# Interface substitutions in an antibody Fv designed against an ArsR-type protein

The starting design was an antibody Fv modelled against a bacterial HTH arsR-type domain-containing protein, with its loops spread across a site made of helices, strands and loops.

Target sequence: MKKTASAFKAIGEPNRLKIVELLSSGEKCVCEIEAALDLPQNLVSHHLRVLREADLITVCCEAQWKHYSLNKKSINSLAKNLQNLTHKKCSNISPRKSCTL

Starting design: VH: QVQLVQSGAEVKKPGESLKISCKGSGYSFRYLAIGWVRQKPGKGLEWVGIIALRSGITRYSPSFQGLVTFSADKSSSTAYLQWSSLQASDTAIYYCARLNTLTPSYAMDVWGQGTTVTVSS VL: QSVLTQPPSASGTPGQRVTISCSGGSSNIGSNYVNWYQQLPATAPKLLIYNTNQRPSGVSDRFSGSKSGTSASLAISGLQSVDEADYFCAARGVRGLRMLFGGGTKLTVL

Computed backbone of the complex, before any changes:
Amino acid sequence: MKKTASAFKAIGEPNRLKIVELLSSGEKCVCEIEAALDLPQNLVSHHLRVLREADLITVCCEAQWKHYSLNKKSINSLAKNLQNLTHKKCSNISPRKSCTL
Amino acid sequence: QVQLVQSGAEVKKPGESLKISCKGSGYSFRYLAIGWVRQKPGKGLEWVGIIALRSGITRYSPSFQGLVTFSADKSSSTAYLQWSSLQASDTAIYYCARLNTLTPSYAMDVWGQGTTVTVSS
Amino acid sequence: QSVLTQPPSASGTPGQRVTISCSGGSSNIGSNYVNWYQQLPATAPKLLIYNTNQRPSGVSDRFSGSKSGTSASLAISGLQSVDEADYFCAARGVRGLRMLFGGGTKLTVL
């Protein structure tokens, strides 16, 4: 529950959602993310840090390059947690008289 | 041994199209980001923009937006710069350079030899 | 129309120390690292200094860079005739991977 709330907080910012969307087509180097976003450099770095600390993206250094990918397991878990909230049944609710507008 | 080799000099008339190339060798092409830089005769360096060769993601300098097009062929490790309609003011040397994106400054650490483009009536 | 301002020329005699200034603003030099490029006559630019004060392999320690606030400086100690070239500062702008260049400084070795 605490990890779920933190992950929603991390995605719930327009620019961080844009980064997640960009990475949906595959891994990107930091330069590709910065080229795609119209943001200050330090703000892009901040958003990447927030997403990485929420375990929603992963970072890898390969040779001379740093690249980012979605953490698909974490994102799928977040989606499941949200869906599970809509499948809970109401209990002990009297029909018609307990449910008011 | 990392190299960028550019296509040869071009002499053109106003209104003609042109595509020049920048071929990379001696390194992994997977994350190559190529910057284009213009130098008019007797003038300084001007940023044209960047292309990431694997993804095709581009960003143009505002001064060049709509005036040039970047493209890439990742199978040949080649970046391209093209004009649909050249003007006399496009006369310059055009450099390609590799951006080192591990450096915070995004240093251009490898440069092509330049392609001289002359546009005159 | 350079956003970064350099003196158009500089000069010195062999053995002297010369500095080349680069003036910008809070949205470029003030927020970002600075690169310096050397361009020898009729050649492509070469990276001389990156990350404000770092030298790539093969660049003499006679070259050093620094910045203070919105201004950057390239220093060349022990000036040699082979240092006669154009020198350009560069910095990232705040947005969209925009690289900014100074107008260049022509260094003459007397």

Numbering is sequential along each chain, and binder residues are labelled VH or VL. At the centre of the site, VH Thr101, VH Tyr106 and VL Leu97 surrounded target Cys31, while CDR-H2 covered target Lys28, Glu32 and Ala35. On one flank, VH Tyr31 and VH Leu102 rested against target Trp65. On the other, CDR-L3 ran along target Asp38 to Gln41, and VL Arg92 paired with target Glu34.

All structures and binding outcomes here were computed, not measured. Each candidate was made from the best design so far and compared with it.

## 1. VH p.Ser55Asp

VH Ser55, in CDR-H2, hydrogen-bonded to target Glu32. With aspartate in its place, the candidate ranked lower than the starting design. No reliable pose emerged, but a carboxylate would plausibly repel the glutamate to which serine could donate a hydrogen bond.

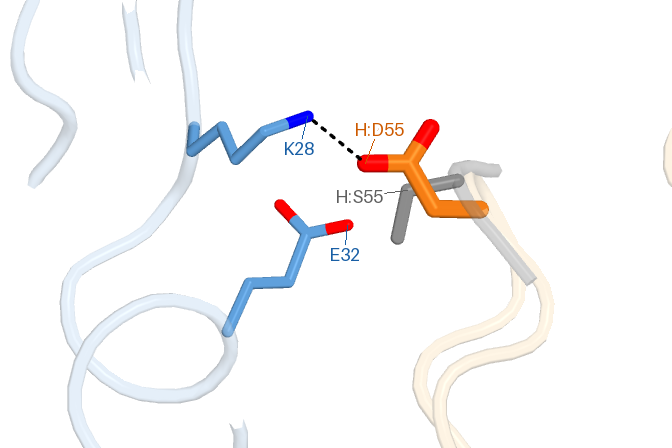
VH p.Ser55Asp near target Lys28 and Glu32, with the old side chain gray, the new one orange and target residues blue. In every panel, a dashed line is a polar contact in that particular model; a bond that most other predictions lack is treated as absent in the text.

## 2. VL p.Arg95Lys

Lysine replaced VL Arg95, a CDR-L3 residue that formed a salt bridge with target Asp38, bonded to its backbone and lay against target Leu39 and Pro40. Predicted binding was essentially unchanged, and arginine stayed. Lysine kept the packing without the polar contacts, suggesting that these exposed interactions added little.

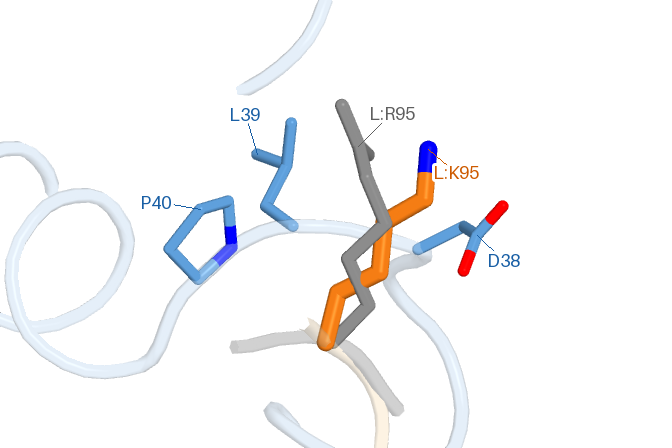
VL p.Arg95Lys beside target Asp38, Leu39 and Pro40.

## 3. VH p.Arg54Lys

VH Arg54, which only grazed target Glu27 from CDR-H2, was changed to lysine. The candidate underperformed in silico. It could not be placed with confidence despite retaining the charge, and the faint original contact did not explain the loss.

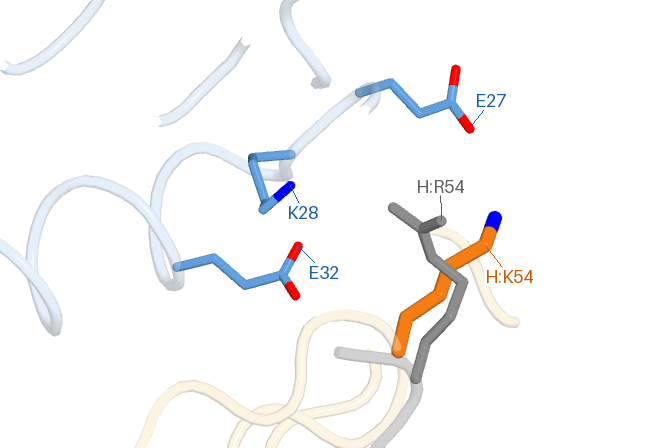
VH p.Arg54Lys overlaid on the earlier design's pose, with target Glu27, Lys28 and Glu32.

## 4. VH p.Ala52Phe

The methyl group of VH Ala52, in CDR-H2, touched target Glu32. Substituting phenylalanine greatly improved predicted binding, and this became the best design so far. The ring reached target Cys31 as well as Glu32, although VL Arg92 stopped packing against target Gln41. The larger side chain probably filled space that alanine had left empty, burying more nonpolar surface.

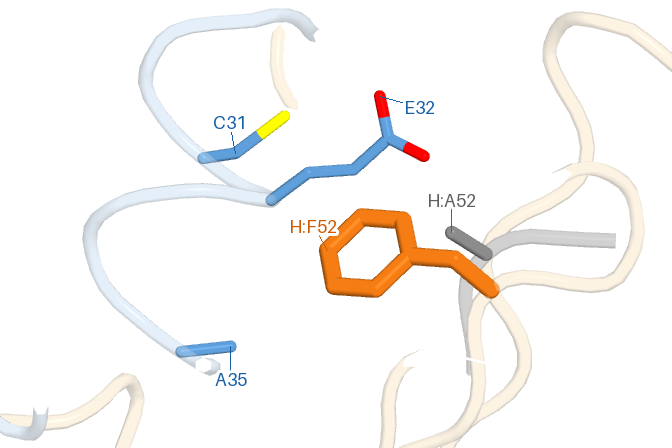
VH p.Ala52Phe with target Cys31, Glu32 and Ala35.

## 5. VH p.Phe52Tyr

Tyrosine added a hydroxyl to the new VH Phe52 ring, which lay over target Cys31 and Glu32. This candidate ranked lower. It kept that packing and bonded to the backbone of target Cys31, but VL Leu97 lost target Cys31, and VL Arg95 lost target Leu39 and Pro40. Accommodating the hydroxyl may have cost more in light-chain contact than the bond repaid.

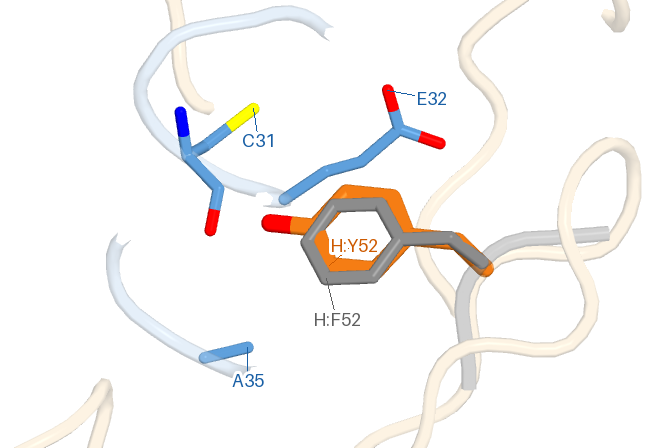
VH p.Phe52Tyr with target Cys31, Glu32 and Ala35.

## 6. VH p.Ser55Lys

VH Ser55, now touching target Lys28 as well as bonding to target Glu32, became lysine. Predicted binding was sharply reduced, and no dependable pose was found. Since both charges had fared poorly here, limited room was a likely factor, perhaps compounded by repulsion from target Lys28.

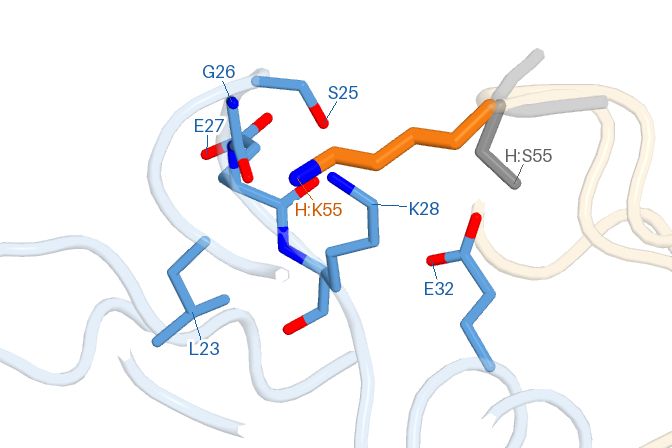
VH p.Ser55Lys overlaid on the earlier design's pose, among target residues including Glu27, Lys28 and Glu32.

## 7. VH p.Arg59Trp

Tryptophan replaced VH Arg59 in CDR-H2. The arginine had bonded to the backbone of target Ala35 and Ala36, packed against target Ala35 and Asp38, and formed a salt bridge with the latter. The candidate outperformed its parent in silico and was carried forward.

The indole kept both packing partners and hydrogen-bonded to target Asp38. Nearby, VL Gly96 gained a backbone-to-backbone bond with target Leu39, and the VL Gly93 backbone bonded to target Gln41. VL Arg92 exchanged its bond to that glutamine for packing, while VH Ile57 and VL Leu97 lost some contact. The benefit may have come from the broad ring, the resettled CDR-L3, or both.

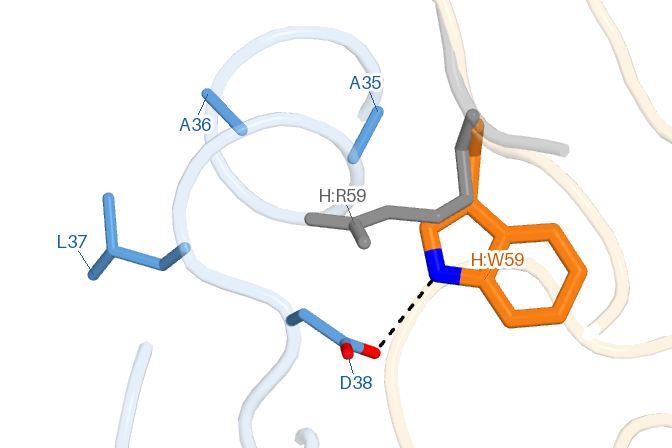
VH p.Arg59Trp beside target Ala35, Ala36, Leu37 and Asp38.

## 8. VH p.Tyr31Gln + VL p.Gly96Leu

VH Tyr31, in CDR-H1, bonded to target Glu27 and contacted target Cys29, Glu32 and Trp65, while VL Gly96 held the backbone of target Leu39. With glutamine and leucine in their respective places, the candidate ranked far lower.

Glutamine retained only target Cys29 and Trp65. Leucine met target Glu34 and Gln41, but the backbone bond disappeared, as did VH Trp59 packing against target Ala35 and VH Tyr106 against target Cys31. Added bulk may have displaced CDR-L3, though the two effects could not be separated.

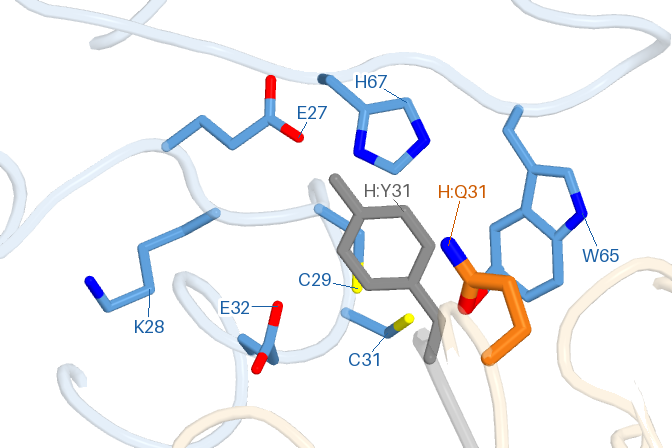
VH p.Tyr31Gln among target residues including Glu27, Cys29, Glu32 and Trp65.

## 9. VH p.Tyr106Phe + VL p.Leu97Phe

Phenylalanine replaced both VH Tyr106, a CDR-H3 residue that covered target Cys31 and bonded to target Glu34, and VL Leu97, which touched target Ala35. The ranking barely moved, and neither substitution was kept. Both new rings contacted target Cys31, and the hydroxyl's bond was gone. That bond was either dispensable or offset by new packing.

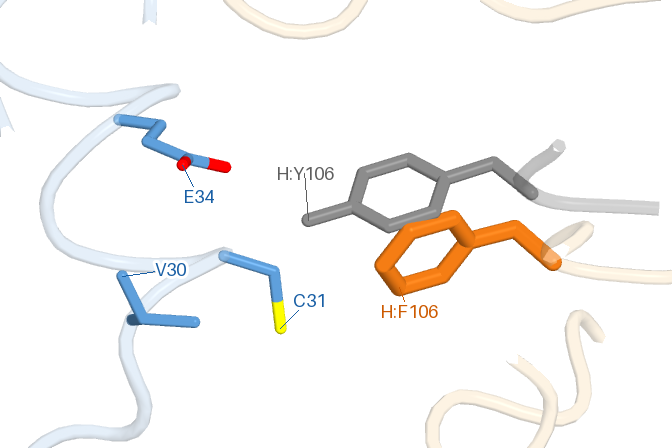
VH p.Tyr106Phe with target Val30, Cys31 and Glu34.

## 10. VH p.Tyr106Asn

The same VH Tyr106, contacting target Cys31 and Glu34, was shortened to asparagine. Predicted binding was reduced. Asparagine scarcely reached the cysteine and made no bond to the glutamate. Taken with the previous candidate, this suggested that the ring mattered more than a polar group.

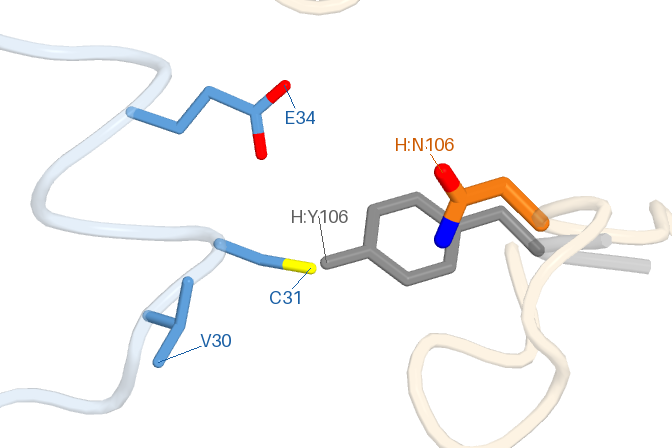
VH p.Tyr106Asn with target Val30, Cys31 and Glu34.

## 11. VH p.Ser55Asn + VL p.Gly96Phe

Asparagine replaced VH Ser55 beside target Lys28 and Glu32, and phenylalanine replaced VL Gly96 at the backbone of target Leu39. The pair underperformed badly in silico and gave no trustworthy pose. Both substitutions enlarged small residues close to the target, so crowding at either could have been responsible.

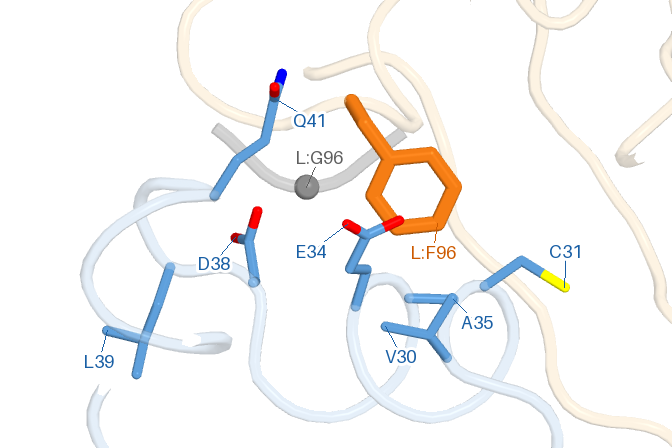
VL p.Gly96Phe overlaid on the earlier design's pose, near target residues including Glu34, Leu39 and Gln41.

## 12. VL p.Arg92His

VL Arg92 formed a salt bridge with target Glu34 and leaned on target Gln41. The histidine variant ranked lower. Histidine made no stable target contact, and the backbone bonds from VL Gly93 and VL Val94 to target Gln41 were lost. Shorter and mostly neutral, it presumably lacked the reach and charge to engage the glutamate.

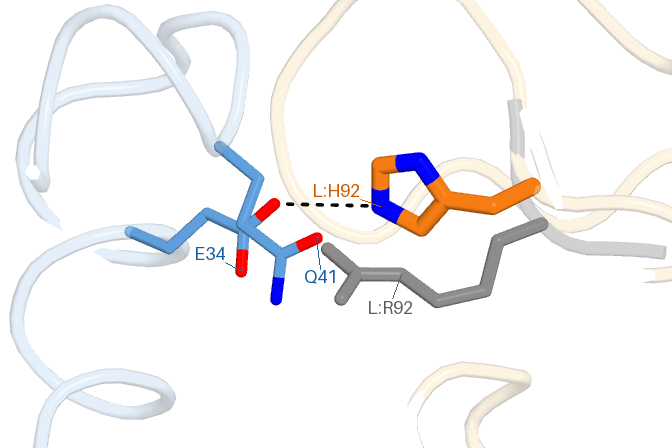
VL p.Arg92His with target Glu34 and Gln41.

## 13. VL p.Gly96Thr

VL Gly96, the backbone partner of target Leu39, was changed on its own to threonine. Predicted binding was greatly reduced. Threonine bonded to target Glu34 and packed against it and target Gln41, yet the backbone bond was lost. Consistent with the leucine and phenylalanine candidates, the loop seemed to need glycine's small size or conformational freedom.

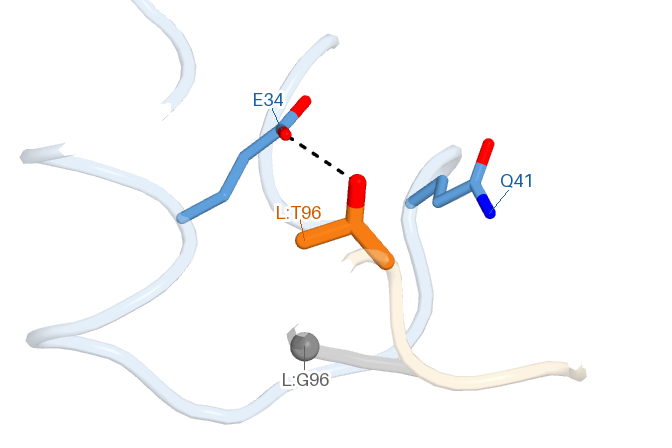
VL p.Gly96Thr with target Glu34 and Gln41, the old binder overlaid on the new pose.

## 14. VH p.Leu102Gly + VL p.Val94Glu

VH Leu102, in CDR-H3, rested on target Gln64 and Trp65, and VL Val94 shared a backbone bond with target Gln41. With glycine and glutamate in their respective places, the candidate ranked higher and became the best design so far.

Both new residues only brushed the target, and VL Gly93 lost its bond to target Gln41. The gains lay elsewhere: VH Thr101 bonded to target Trp65, VL Asn32 bonded to target Gln41, and VH Tyr31 reached target His67. The loops may have settled more favorably, but neither substitution could be credited alone.

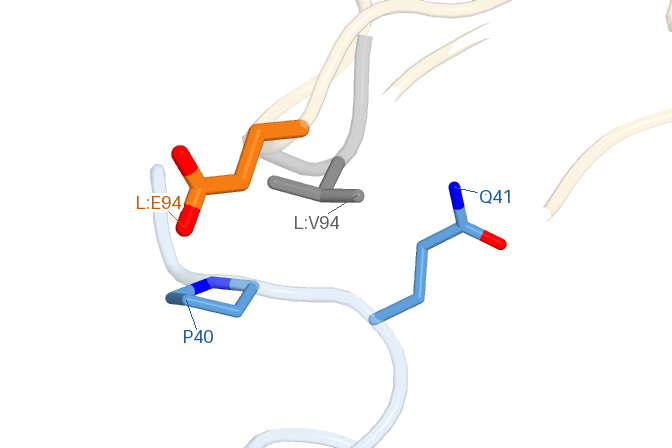
VL p.Val94Glu beside target Pro40 and Gln41.

## 15. VH p.Ser55His

Histidine replaced VH Ser55, which still touched target Lys28 and bonded to target Glu32. The candidate underperformed in silico. Both contacts survived, although VL Arg92 lost a hydrogen bond to target Gln41. The local contacts did not explain the result, but a preference for a small residue fitted every variant at this position.

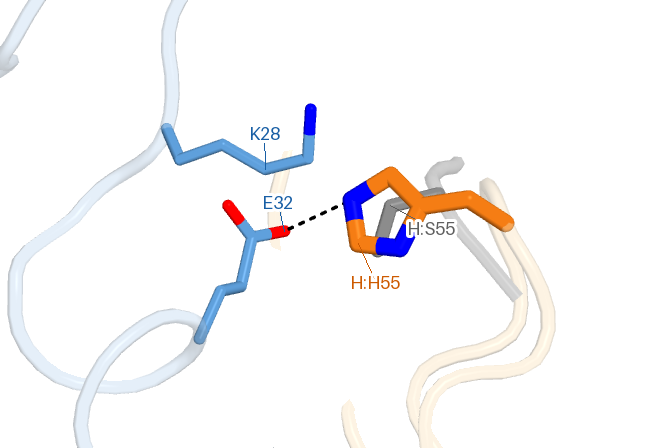
VH p.Ser55His with target Lys28 and Glu32.

## 16. VH p.Tyr31Phe

VH Tyr31, then lying against target Cys29, Trp65 and His67, lost its hydroxyl. Predicted binding was about the same, so tyrosine remained. Phenylalanine contacted target Glu27, Lys28, Cys29 and His67, while VH Phe29 picked up target Trp65 and VH Arg30 bonded to target His67. CDR-H1 apparently accommodated either ring.

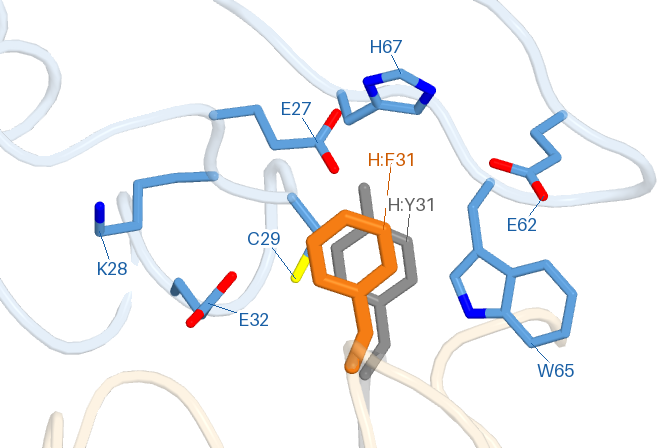
VH p.Tyr31Phe among target residues including Glu27, Lys28, Cys29, Trp65 and His67.

## 17. VH p.Trp59Arg + VL p.Leu97Ala

VH Trp59, on target Ala35 and Asp38, reverted to arginine, and VL Leu97, also on target Ala35, became alanine. The candidate ranked about level and was not adopted.

Arginine bonded to the backbone of target Ala35 and Ala36 and retained tryptophan's packing partners. The new alanine made only glancing contact, but VH Phe52 and VH Ile57 gained packing against target Ala35. Tryptophan's earlier advantage may have depended on its surroundings, or the second substitution may have compensated for its removal.

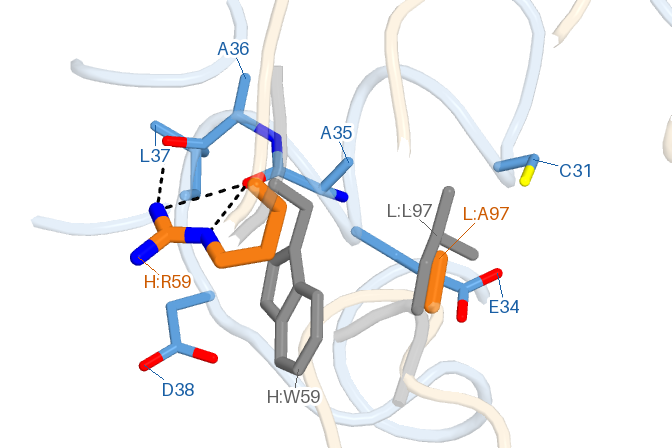
VH p.Trp59Arg + VL p.Leu97Ala with target Cys31 and Glu34 through Asp38.

## 18. VH p.Ile57Ala

VH Ile57, which lay against target Lys28 and Glu32 from CDR-H2, was trimmed to alanine. Predicted binding was steeply reduced. Alanine held no consistent contact, and VH Trp59 lost its packing against target Asp38. Isoleucine had probably covered the aliphatic portions of the two charged side chains and helped to position the tryptophan.

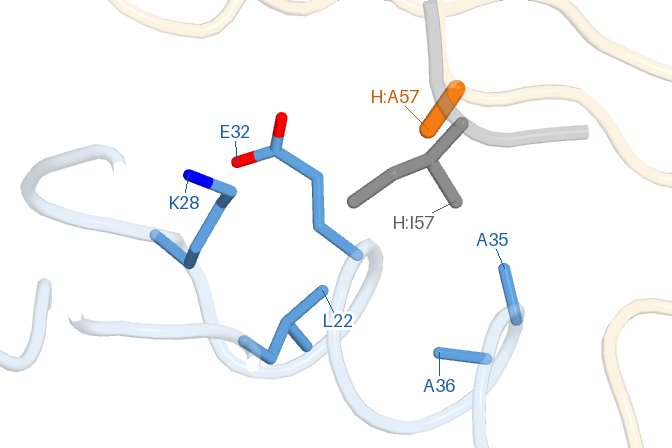
VH p.Ile57Ala with target Leu22, Lys28, Glu32, Ala35 and Ala36.

## The final design and what the predictions favored

Candidate 14 was the best overall and ranked far higher than the start, with a confidently predicted interface. It carried VH p.Ala52Phe + VH p.Arg59Trp + VH p.Leu102Gly + VL p.Val94Glu.

Final design: VH: QVQLVQSGAEVKKPGESLKISCKGSGYSFRYLAIGWVRQKPGKGLEWVGIIFLRSGITWYSPSFQGLVTFSADKSSSTAYLQWSSLQASDTAIYYCARLNTGTPSYAMDVWGQGTTVTVSS VL: QSVLTQPPSASGTPGQRVTISCSGGSSNIGSNYVNWYQQLPATAPKLLIYNTNQRPSGVSDRFSGSKSGTSASLAISGLQSVDEADYFCAARGERGLRMLFGGGTKLTVL

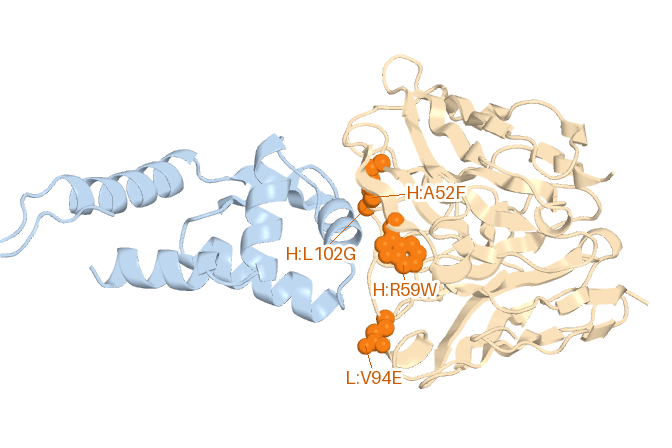
The final complex, with the target pale blue, the binder pale orange and side chains that differ from the start as orange spheres.

The predictions favored substantial nonpolar cover over target Lys28, Cys31 and Glu32: phenylalanine at VH 52, isoleucine at VH 57 and an aromatic ring at VH 106. Around this core, they favored well-placed partners for the target's acids, namely VH Ser55 for Glu32, VL Arg92 for Glu34 and VH Arg54, which formed a salt bridge with target Glu27 in the final model. Glycine at VL 96 appeared to let CDR-L3 pair with the backbone of target Leu39.

Tryptophan at VH 59 suited target Ala35 and Asp38, though arginine matched it alongside VL p.Leu97Ala. VH 31 accepted tyrosine or phenylalanine, and VL 95 arginine or lysine. VH Gly102 and VL Glu94 were favored as a pair but were never tested apart.

The predictions argued against enlarging VH 55 or VL 96, adding a hydroxyl to VH Phe52, and shortening VH Arg54, VH Ile57 or VL Arg92, as well as removing the ring at VH 106. A new hydrogen bond was a poor trade when it came with the loss of CDR-L3's established contacts along target Leu39.